A nanobody against a Cytophagales response regulator

An aspartate flanked by hydrophobic residues on a helix marks this site on the Cytophagales response regulator of citrate/malate metabolism. Nearby lie the first residues of the target chain and the loop that ends it. All structures and binding effects described here are predicted by a model, and none is an experimental finding.

Target: MVLTCGLIEYEPLSVSLMEQYIGRTPGLELVWTCGSAEEAHTHLERYNPDLVFWEVRTLPAAVASILLPIVKYHAGIIVTSAYFPDMIEGLPFRALDYLHKPFSYQQFLRSIDQYRFPPTD

Starting nanobody: QVQLVESGGGLVQAGASLRLSCAASGSISDYPFAALGWYRQAPGKQRELVAAITNLLGTTNYADSVKGRFTISRDRAKNMVYLQMNSLKPEDTAVYYCNFRFRSRRLDYESWGQGTQVTVSS

The two are predicted to dock like this:
Amino acid sequence: MVLTCGLIEYEPLSVSLMEQYIGRTPGLELVWTCGSAEEAHTHLERYNPDLVFWEVRTLPAAVASILLPIVKYHAGIIVTSAYFPDMIEGLPFRALDYLHKPFSYQQFLRSIDQYRFPPTD
Amino acid sequence: QVQLVESGGGLVQAGASLRLSCAASGSISDYPFAALGWYRQAPGKQRELVAAITNLLGTTNYADSVKGRFTISRDRAKNMVYLQMNSLKPEDTAVYYCNFRFRSRRLDYESWGQGTQVTVSS
């Protein structure tokens, strides 16, 4: 059985690394990728995956209001960023985890492991 | 399909130890992001989580009432999950159930064993 993944990532080497991590992990399936949060709306409406790896490239972080109904209660959004987690404010959802770049395969797996017991509080 | 069979329950005095075993069979390895765990239910009470362990990474979680006394572990080669229960108290008296759960947006799969009785006398 698989958890489905979406990837919001612009930088080609980061996309390649995430595709490698997802591809080598049994029980994961990448169902879409896109290069920006602006493009993510169409993908999320078609395929609302279990996990979304969501790059935050700029501060302050913002999410377009059209995405709010989809992301506000999504239990599987993992933020990836070159910024430390305490610098990332204003997201309209509770991230499952924050992956500060660069991150290891083990850090990647540990973030996903929380999905089976996501904090609902 | 996943089937679970518990064993190791019994009657013991307060302060004693018991080790529960759960034999899991079926497609466990197809669910790397599932969790296996132990729940318990005393008469007239709701079933409550005791301990859980994730399938792939082996990350553990414990109820506050058992932290420091109980240890969950597994043997992946034998598809066994264990609950080592030390310093048992009368309030640990319950039927203990093994559980397997995988939850995704497309599937909420859960399997339970039939339970094993643990009785702790003072």

Numbering is sequential along each chain. Initially, the binder's CDR2 hydrogen-bonds to that aspartate, D113, while CDR1 covers a hydrophobic patch around target L3 and L28, and CDR3 reaches the target's N48–D50 loop. Each mutant carries substitutions in the binder and is compared with the baseline, the best design so far.

Mutant 1. R103K+S104R alters CDR3 residues that only graze target L3 and Y115, and for S104 also D50. The mutant is far less likely to bind, by the model. No reliable pose emerges. Arginine may crowd the serine's place, but the substitutions cannot be judged separately.

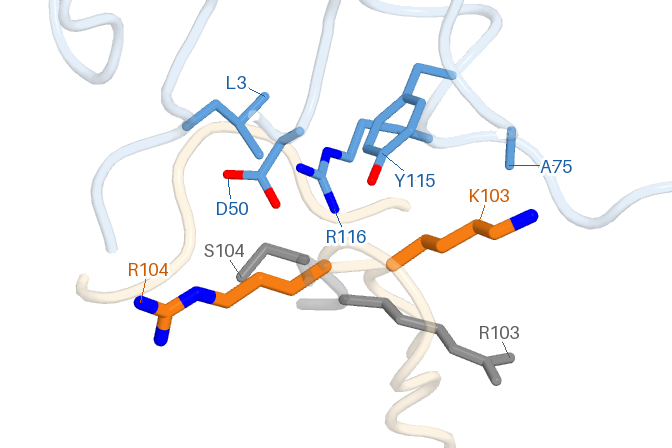
R103K+S104R near target L3, D50, Y115 and R116, with old side chains gray, new ones orange and target residues blue. Each close-up shows one of several predicted models, with close polar atoms joined by dashes; the discussion ignores those that don't recur across predictions.

Mutant 2. A35V enlarges a CDR1 residue with no steady target contact. It comes out ahead in the prediction and becomes the baseline. The valine rests against target R116, and its extra methyl groups probably bridge a gap that alanine leaves open.

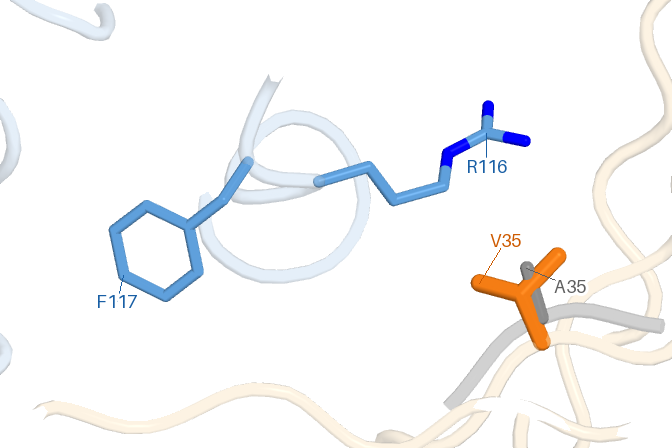
A35V with target R116 and F117.

Mutant 3. R101D+R105N replaces CDR3 arginines. R101 has no steady partner, while R105 hydrogen-bonds to target D50 and the backbone of N48. The modelled interaction gets weaker. D101 forms a salt bridge with target R116, and N105 keeps the loop bonds and adds the P49 backbone, but binder D30 loses its backbone bond to target M1. The new ion pair apparently fails to pay for the rearrangement.

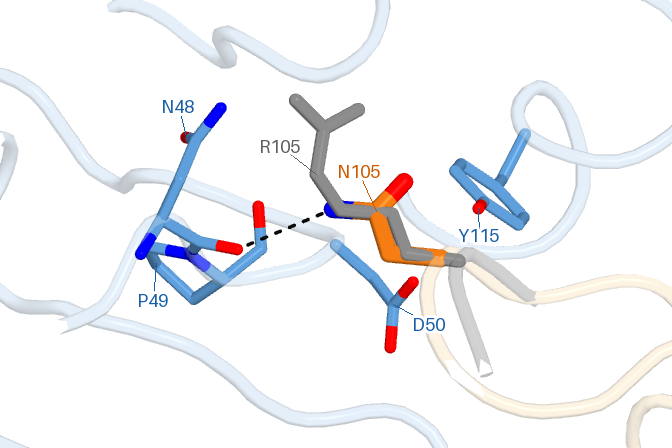
R105N with target N48, P49 and D50.

Mutant 4. T59R replaces a CDR2 threonine that hydrogen-bonds to target D113. This mutant is expected to be a weaker binder. Despite its opposite charge, the arginine merely lies against D113, so in this setting it seems to give up a hydrogen bond without finding another.

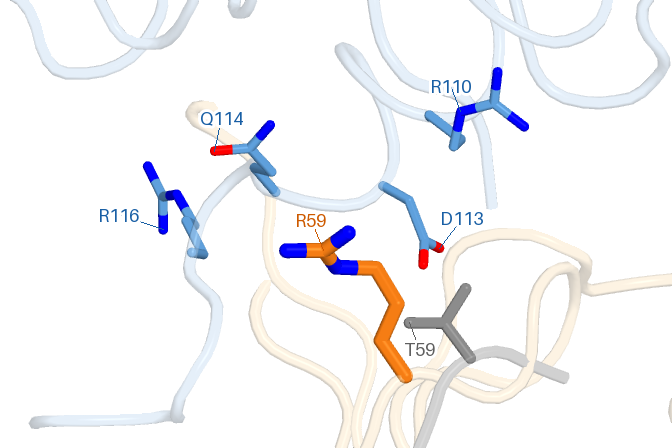
T59R with target R110, D113 and Q114.

Mutant 5. F33Y+A52V+L56R spans CDR1 and CDR2. F33 covers target L3, T25, G27, L28 and I112, A52 has no steady contact, and L56 brushes target L109. The combination falls far behind in the prediction. The model cannot place it with confidence. A hydroxyl or a charge may be unwelcome on these nonpolar surfaces, though no single cause is isolated.

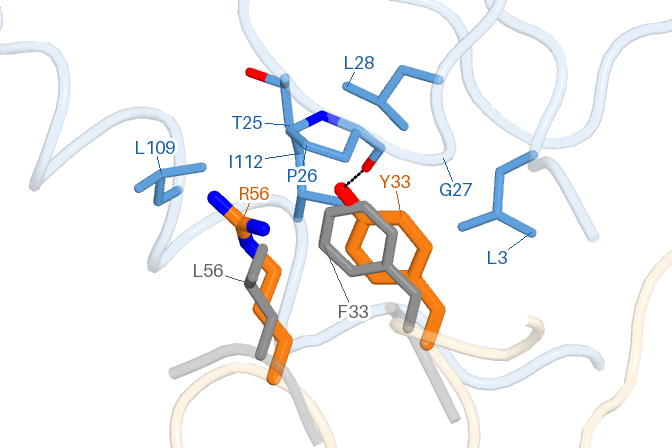
F33Y+L56R near target L3, L28, L109 and I112.

Mutant 6. R105N alone changes the residue bonded to target N48 and D50. The modelled interaction is essentially unchanged, and the baseline stays. Asparagine keeps those bonds and adds the P49 backbone, so this loop seems not to require a positive charge. The result also points toward R101D as the liability in mutant 3.

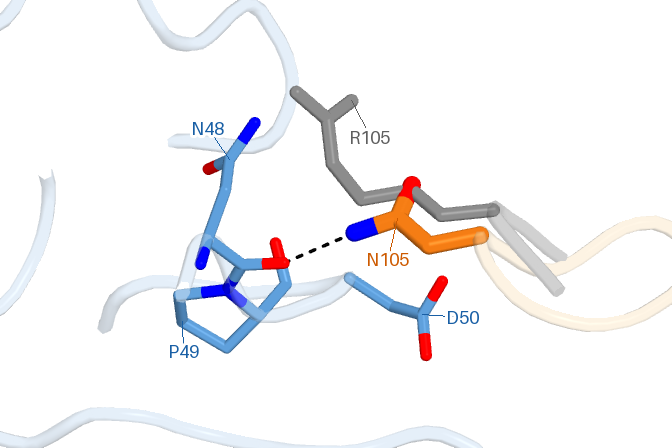
R105N with target N48, P49 and D50.

Mutant 7. T59R+R105N combines changes at the threonine bonded to target D113 and the arginine on the N48–D50 loop. The pair is more likely to bind, by the model, and both are carried forward. R59 now hydrogen-bonds to the target's R110 backbone and lies against Q114 and F117, while N105 adds a bond to R116. Binder V35, L49 and A52 close on target P119, although D30 releases M1 and P32 leaves G27. Neither substitution helps alone, so together they probably permit a different seating against the target's tail.

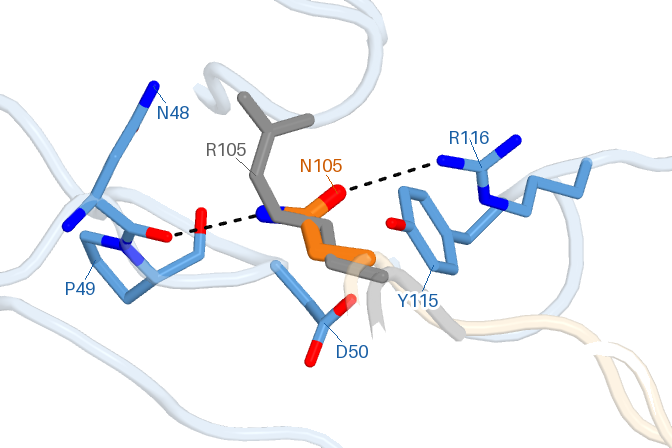
R105N with target N48, P49, D50 and R116.

Mutant 8. V35I+R59W+Y109A changes the valine on target F117 and P119, the arginine bonded to the R110 backbone, and a CDR3 tyrosine on target M1. The modelled interaction gets much weaker. I35 trades P119 for R116 and P118, W59 contacts R110 and F117 without the hydrogen bond, and A109 scarcely reaches M1. Any of these losses could contribute.

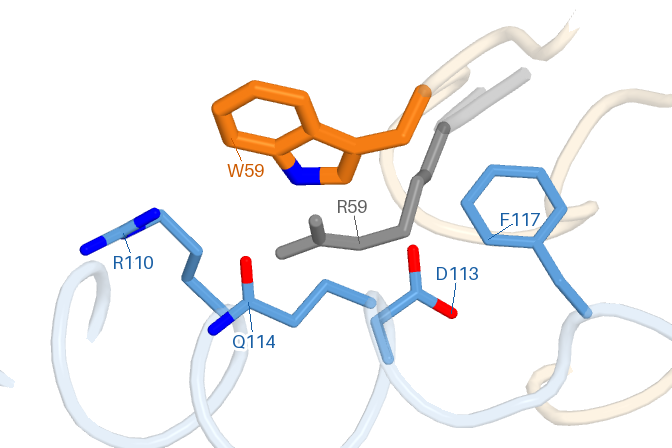
R59W with target R110, D113, Q114 and F117.

Mutant 9. V35I+A52T enlarges residues that both rest on target F117 and P119. It comes out far behind in the prediction. I35 moves to target R116, T52 finds no steady partner, binder L49 leaves P119, and R59 loses its backbone bond. The tail may fit too closely to accept the added bulk or polarity.

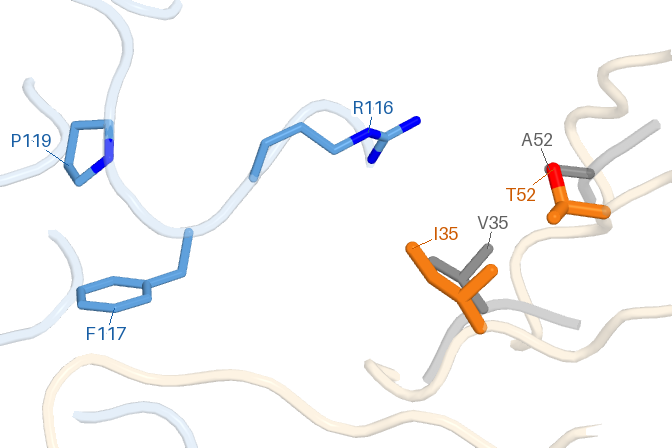
V35I+A52T with target R116, F117 and P119.

Mutant 10. R103K shortens a side chain that lies against the like-charged target R116. A much weaker binder is expected. K103 gains a backbone hydrogen bond to R116, but binder V35, L49 and A52 all lose target P119. With this CDR1, the exchange appears to unseat the tail.

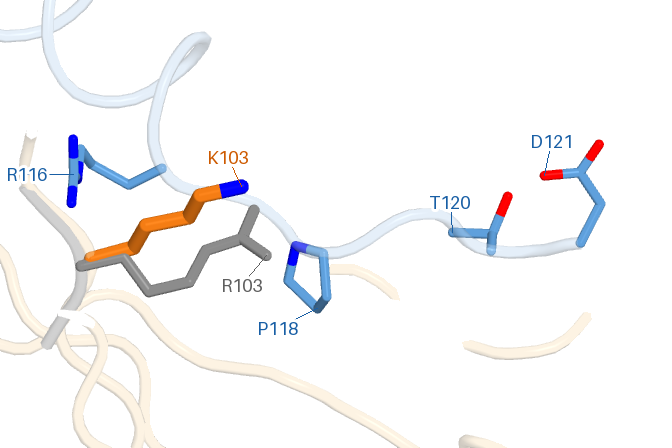
R103K with target R116, P118, T120 and D121.

Mutant 11. L57N+T60W alters CDR2, where L57 lies across target L109, R110 and D113 and T60 skims F117. By the model, binding is far less likely. N57 hydrogen-bonds to D113 but leaves L109 and R110, and W60 adds no real contact. Binder L56 also leaves target L109, and R59 loses its backbone bond. A polar bond may be poor compensation for hydrophobic cover on the helix.

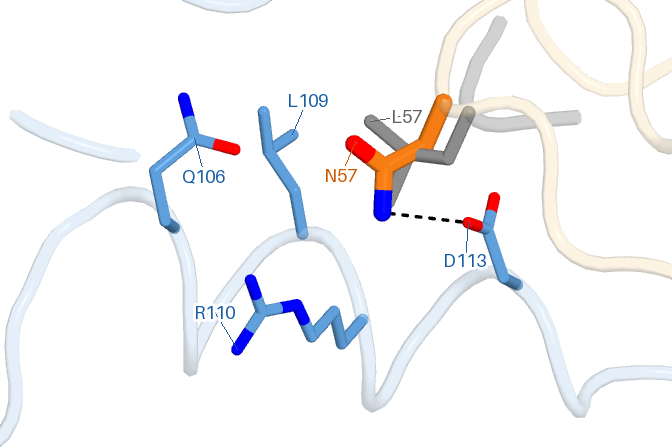
L57N with target L109, R110 and D113.

Mutant 12. F33S+T54N+N105K replaces the ring on the target's L3 patch, the CDR2 threonine bonded to D113, and the asparagine bonded to the N48–D50 loop and R116. The prediction puts it far behind. No dependable pose remains, plausibly because several anchors are disturbed at once.

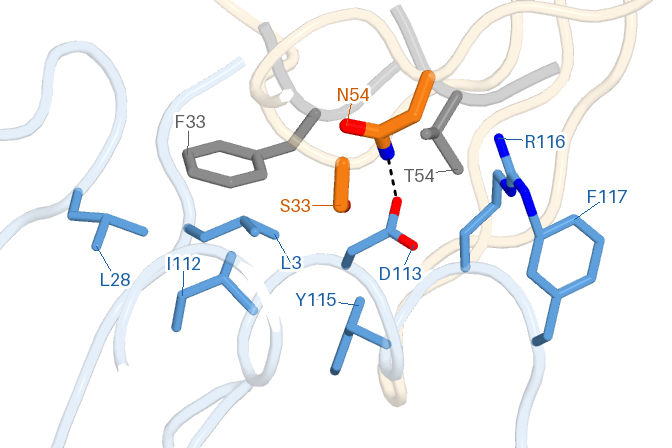
F33S+T54N near target L3, L28, I112 and D113.

Mutant 13. Y109L removes the aromatic ring resting on target M1. The modelled interaction weakens sharply. Leucine hardly meets M1, and binder V35, L49 and A52 lose target P119. Like the alanine of mutant 8, it probably lacks the reach of tyrosine, whose contact may steady the wider interface.

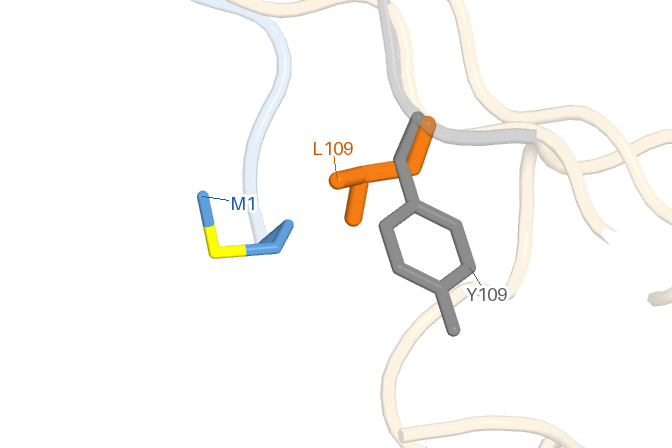
Y109L with target M1.

Mutant 14. Y31M+N105G changes a CDR1 tyrosine on target M1 and the asparagine bonded to N48, P49, D50 and R116. This mutant is expected to be a far weaker binder. M31 still touches M1, but G105 keeps only the backbone bond to D50, and binder V35 and L49 leave target P119. The missing asparagine bonds are a plausible cause, though Y31M may share in it.

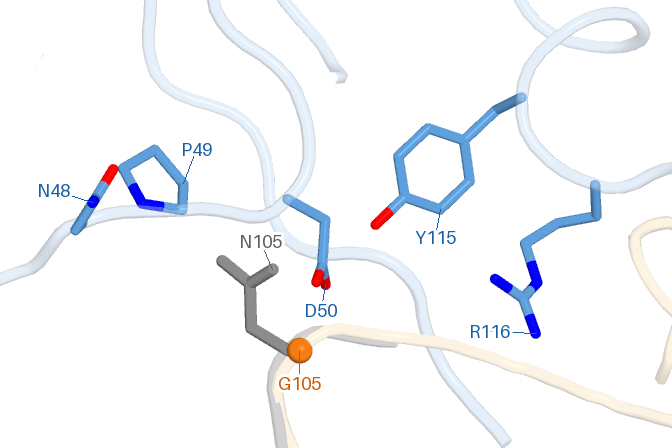
N105G with target N48, P49, D50 and R116.

Mutant 15. Y31G+F33L+R103K trims the tyrosine on target M1, the phenylalanine on the L3 patch and the arginine beside R116. The modelled interaction gets stronger, and this becomes the baseline. G31 scarcely touches M1, L33 keeps L3, G27 and L28 but gives up T25 and I112, and K103 stays beside R116. Binder P32 gains target P26, and binder L56 gains I112 and D113. Since R103K alone is strongly unfavorable, the smaller CDR1 residues may allow a fit that accommodates it.

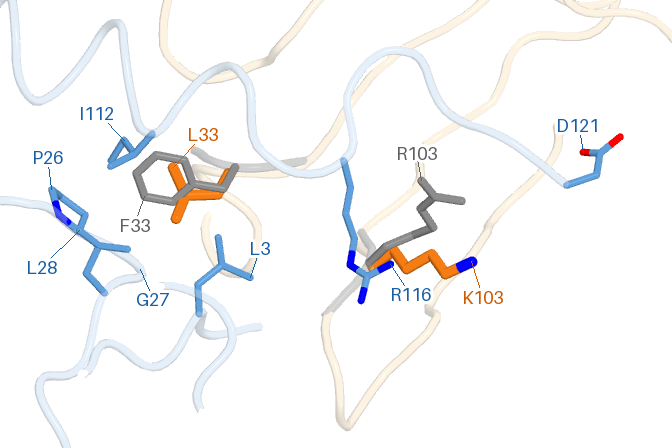
F33L+R103K with target L3, G27, L28 and R116.

Mutant 16. S104G removes a side chain in light contact with target V2, L3, D50, Y115 and R116. The mutant is much less likely to bind, by the model. It yields no trustworthy pose. Such faint contacts hardly explain this, but glycine may loosen CDR3.

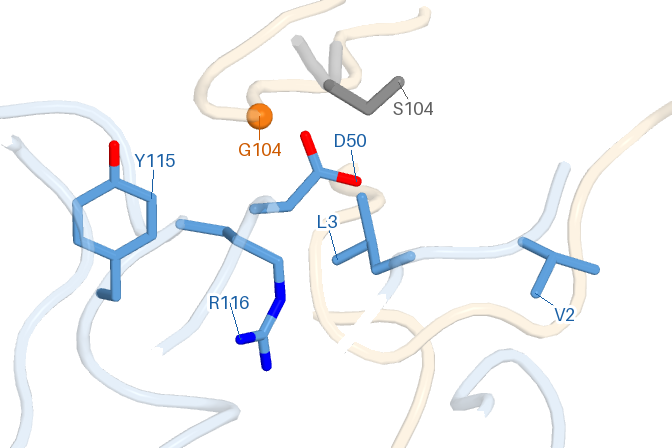
S104G near target V2, L3, D50, Y115 and R116.

Mutant 17. L107P replaces a CDR3 leucine that only brushes target M1. It lands far behind in the prediction. Again the model settles on no pose. Proline restricts the backbone and removes an amide hydrogen, so distortion of the loop is a likelier cause than lost contact.

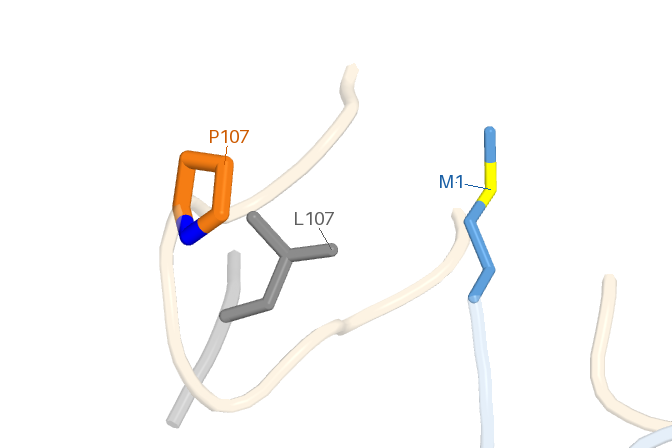
L107P near target M1, with the mutant laid onto the baseline's pose.

Mutant 18. R101S shortens an arginine that now hydrogen-bonds to the backbone of target T120. The predicted interaction becomes much weaker. Serine has no steady partner, and binder V35, L49 and A52 lose target P119. The long arginine probably helps tether the tail.

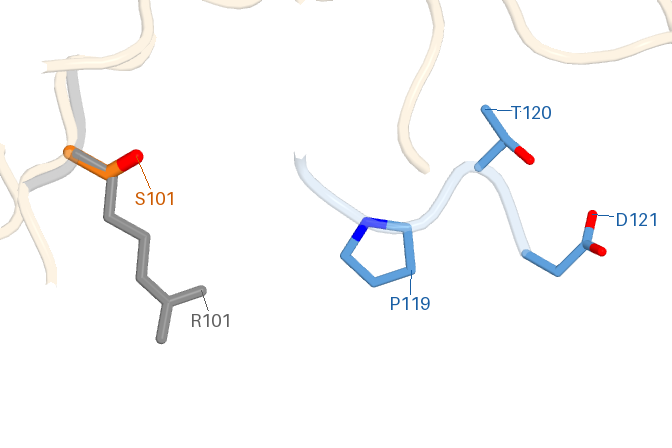
R101S with target P119, T120 and D121.

The best design is mutant 15, carrying Y31G+F33L+A35V+T59R+R103K+R105N. It comes out far ahead of the start in the prediction, with a confidently modelled interface.

Final nanobody: QVQLVESGGGLVQAGASLRLSCAASGSISDGPLAVLGWYRQAPGKQRELVAAITNLLGRTNYADSVKGRFTISRDRAKNMVYLQMNSLKPEDTAVYYCNFRFKSNRLDYESWGQGTQVTVSS

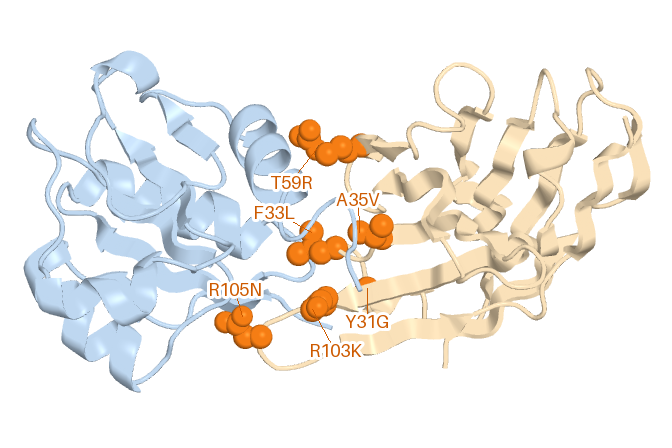
The final complex, with the target pale blue, the binder pale orange and side chains that differ from the start as orange spheres.

The predictions favor a binder that cradles the target's tail. Compact nonpolar side chains at 35 and 52 meet target F117 and P119, helped by framework L49, while arginine at 101 reaches the T120 backbone. Along the target's helix, the favored arrangement has threonine at 54 bonded to D113, leucines at 56 and 57, and arginine at 59 when paired with asparagine at 105, which bonds to the N48–D50 loop and R116. The target's M1 and L3 region suits hydrophobic cover from binder position 33 and aromatic rings at 100, 102 and 109. Lysine at 103 is favored only alongside the trimmed CDR1.

The predictions disfavor glycine at 104, proline at 107, short side chains at 101, smaller replacements for Y109 and, in the combinations tried, isoleucine at 35. Above all, they disfavor changes that pull the binder off target P119, even when a new hydrogen bond appears in exchange.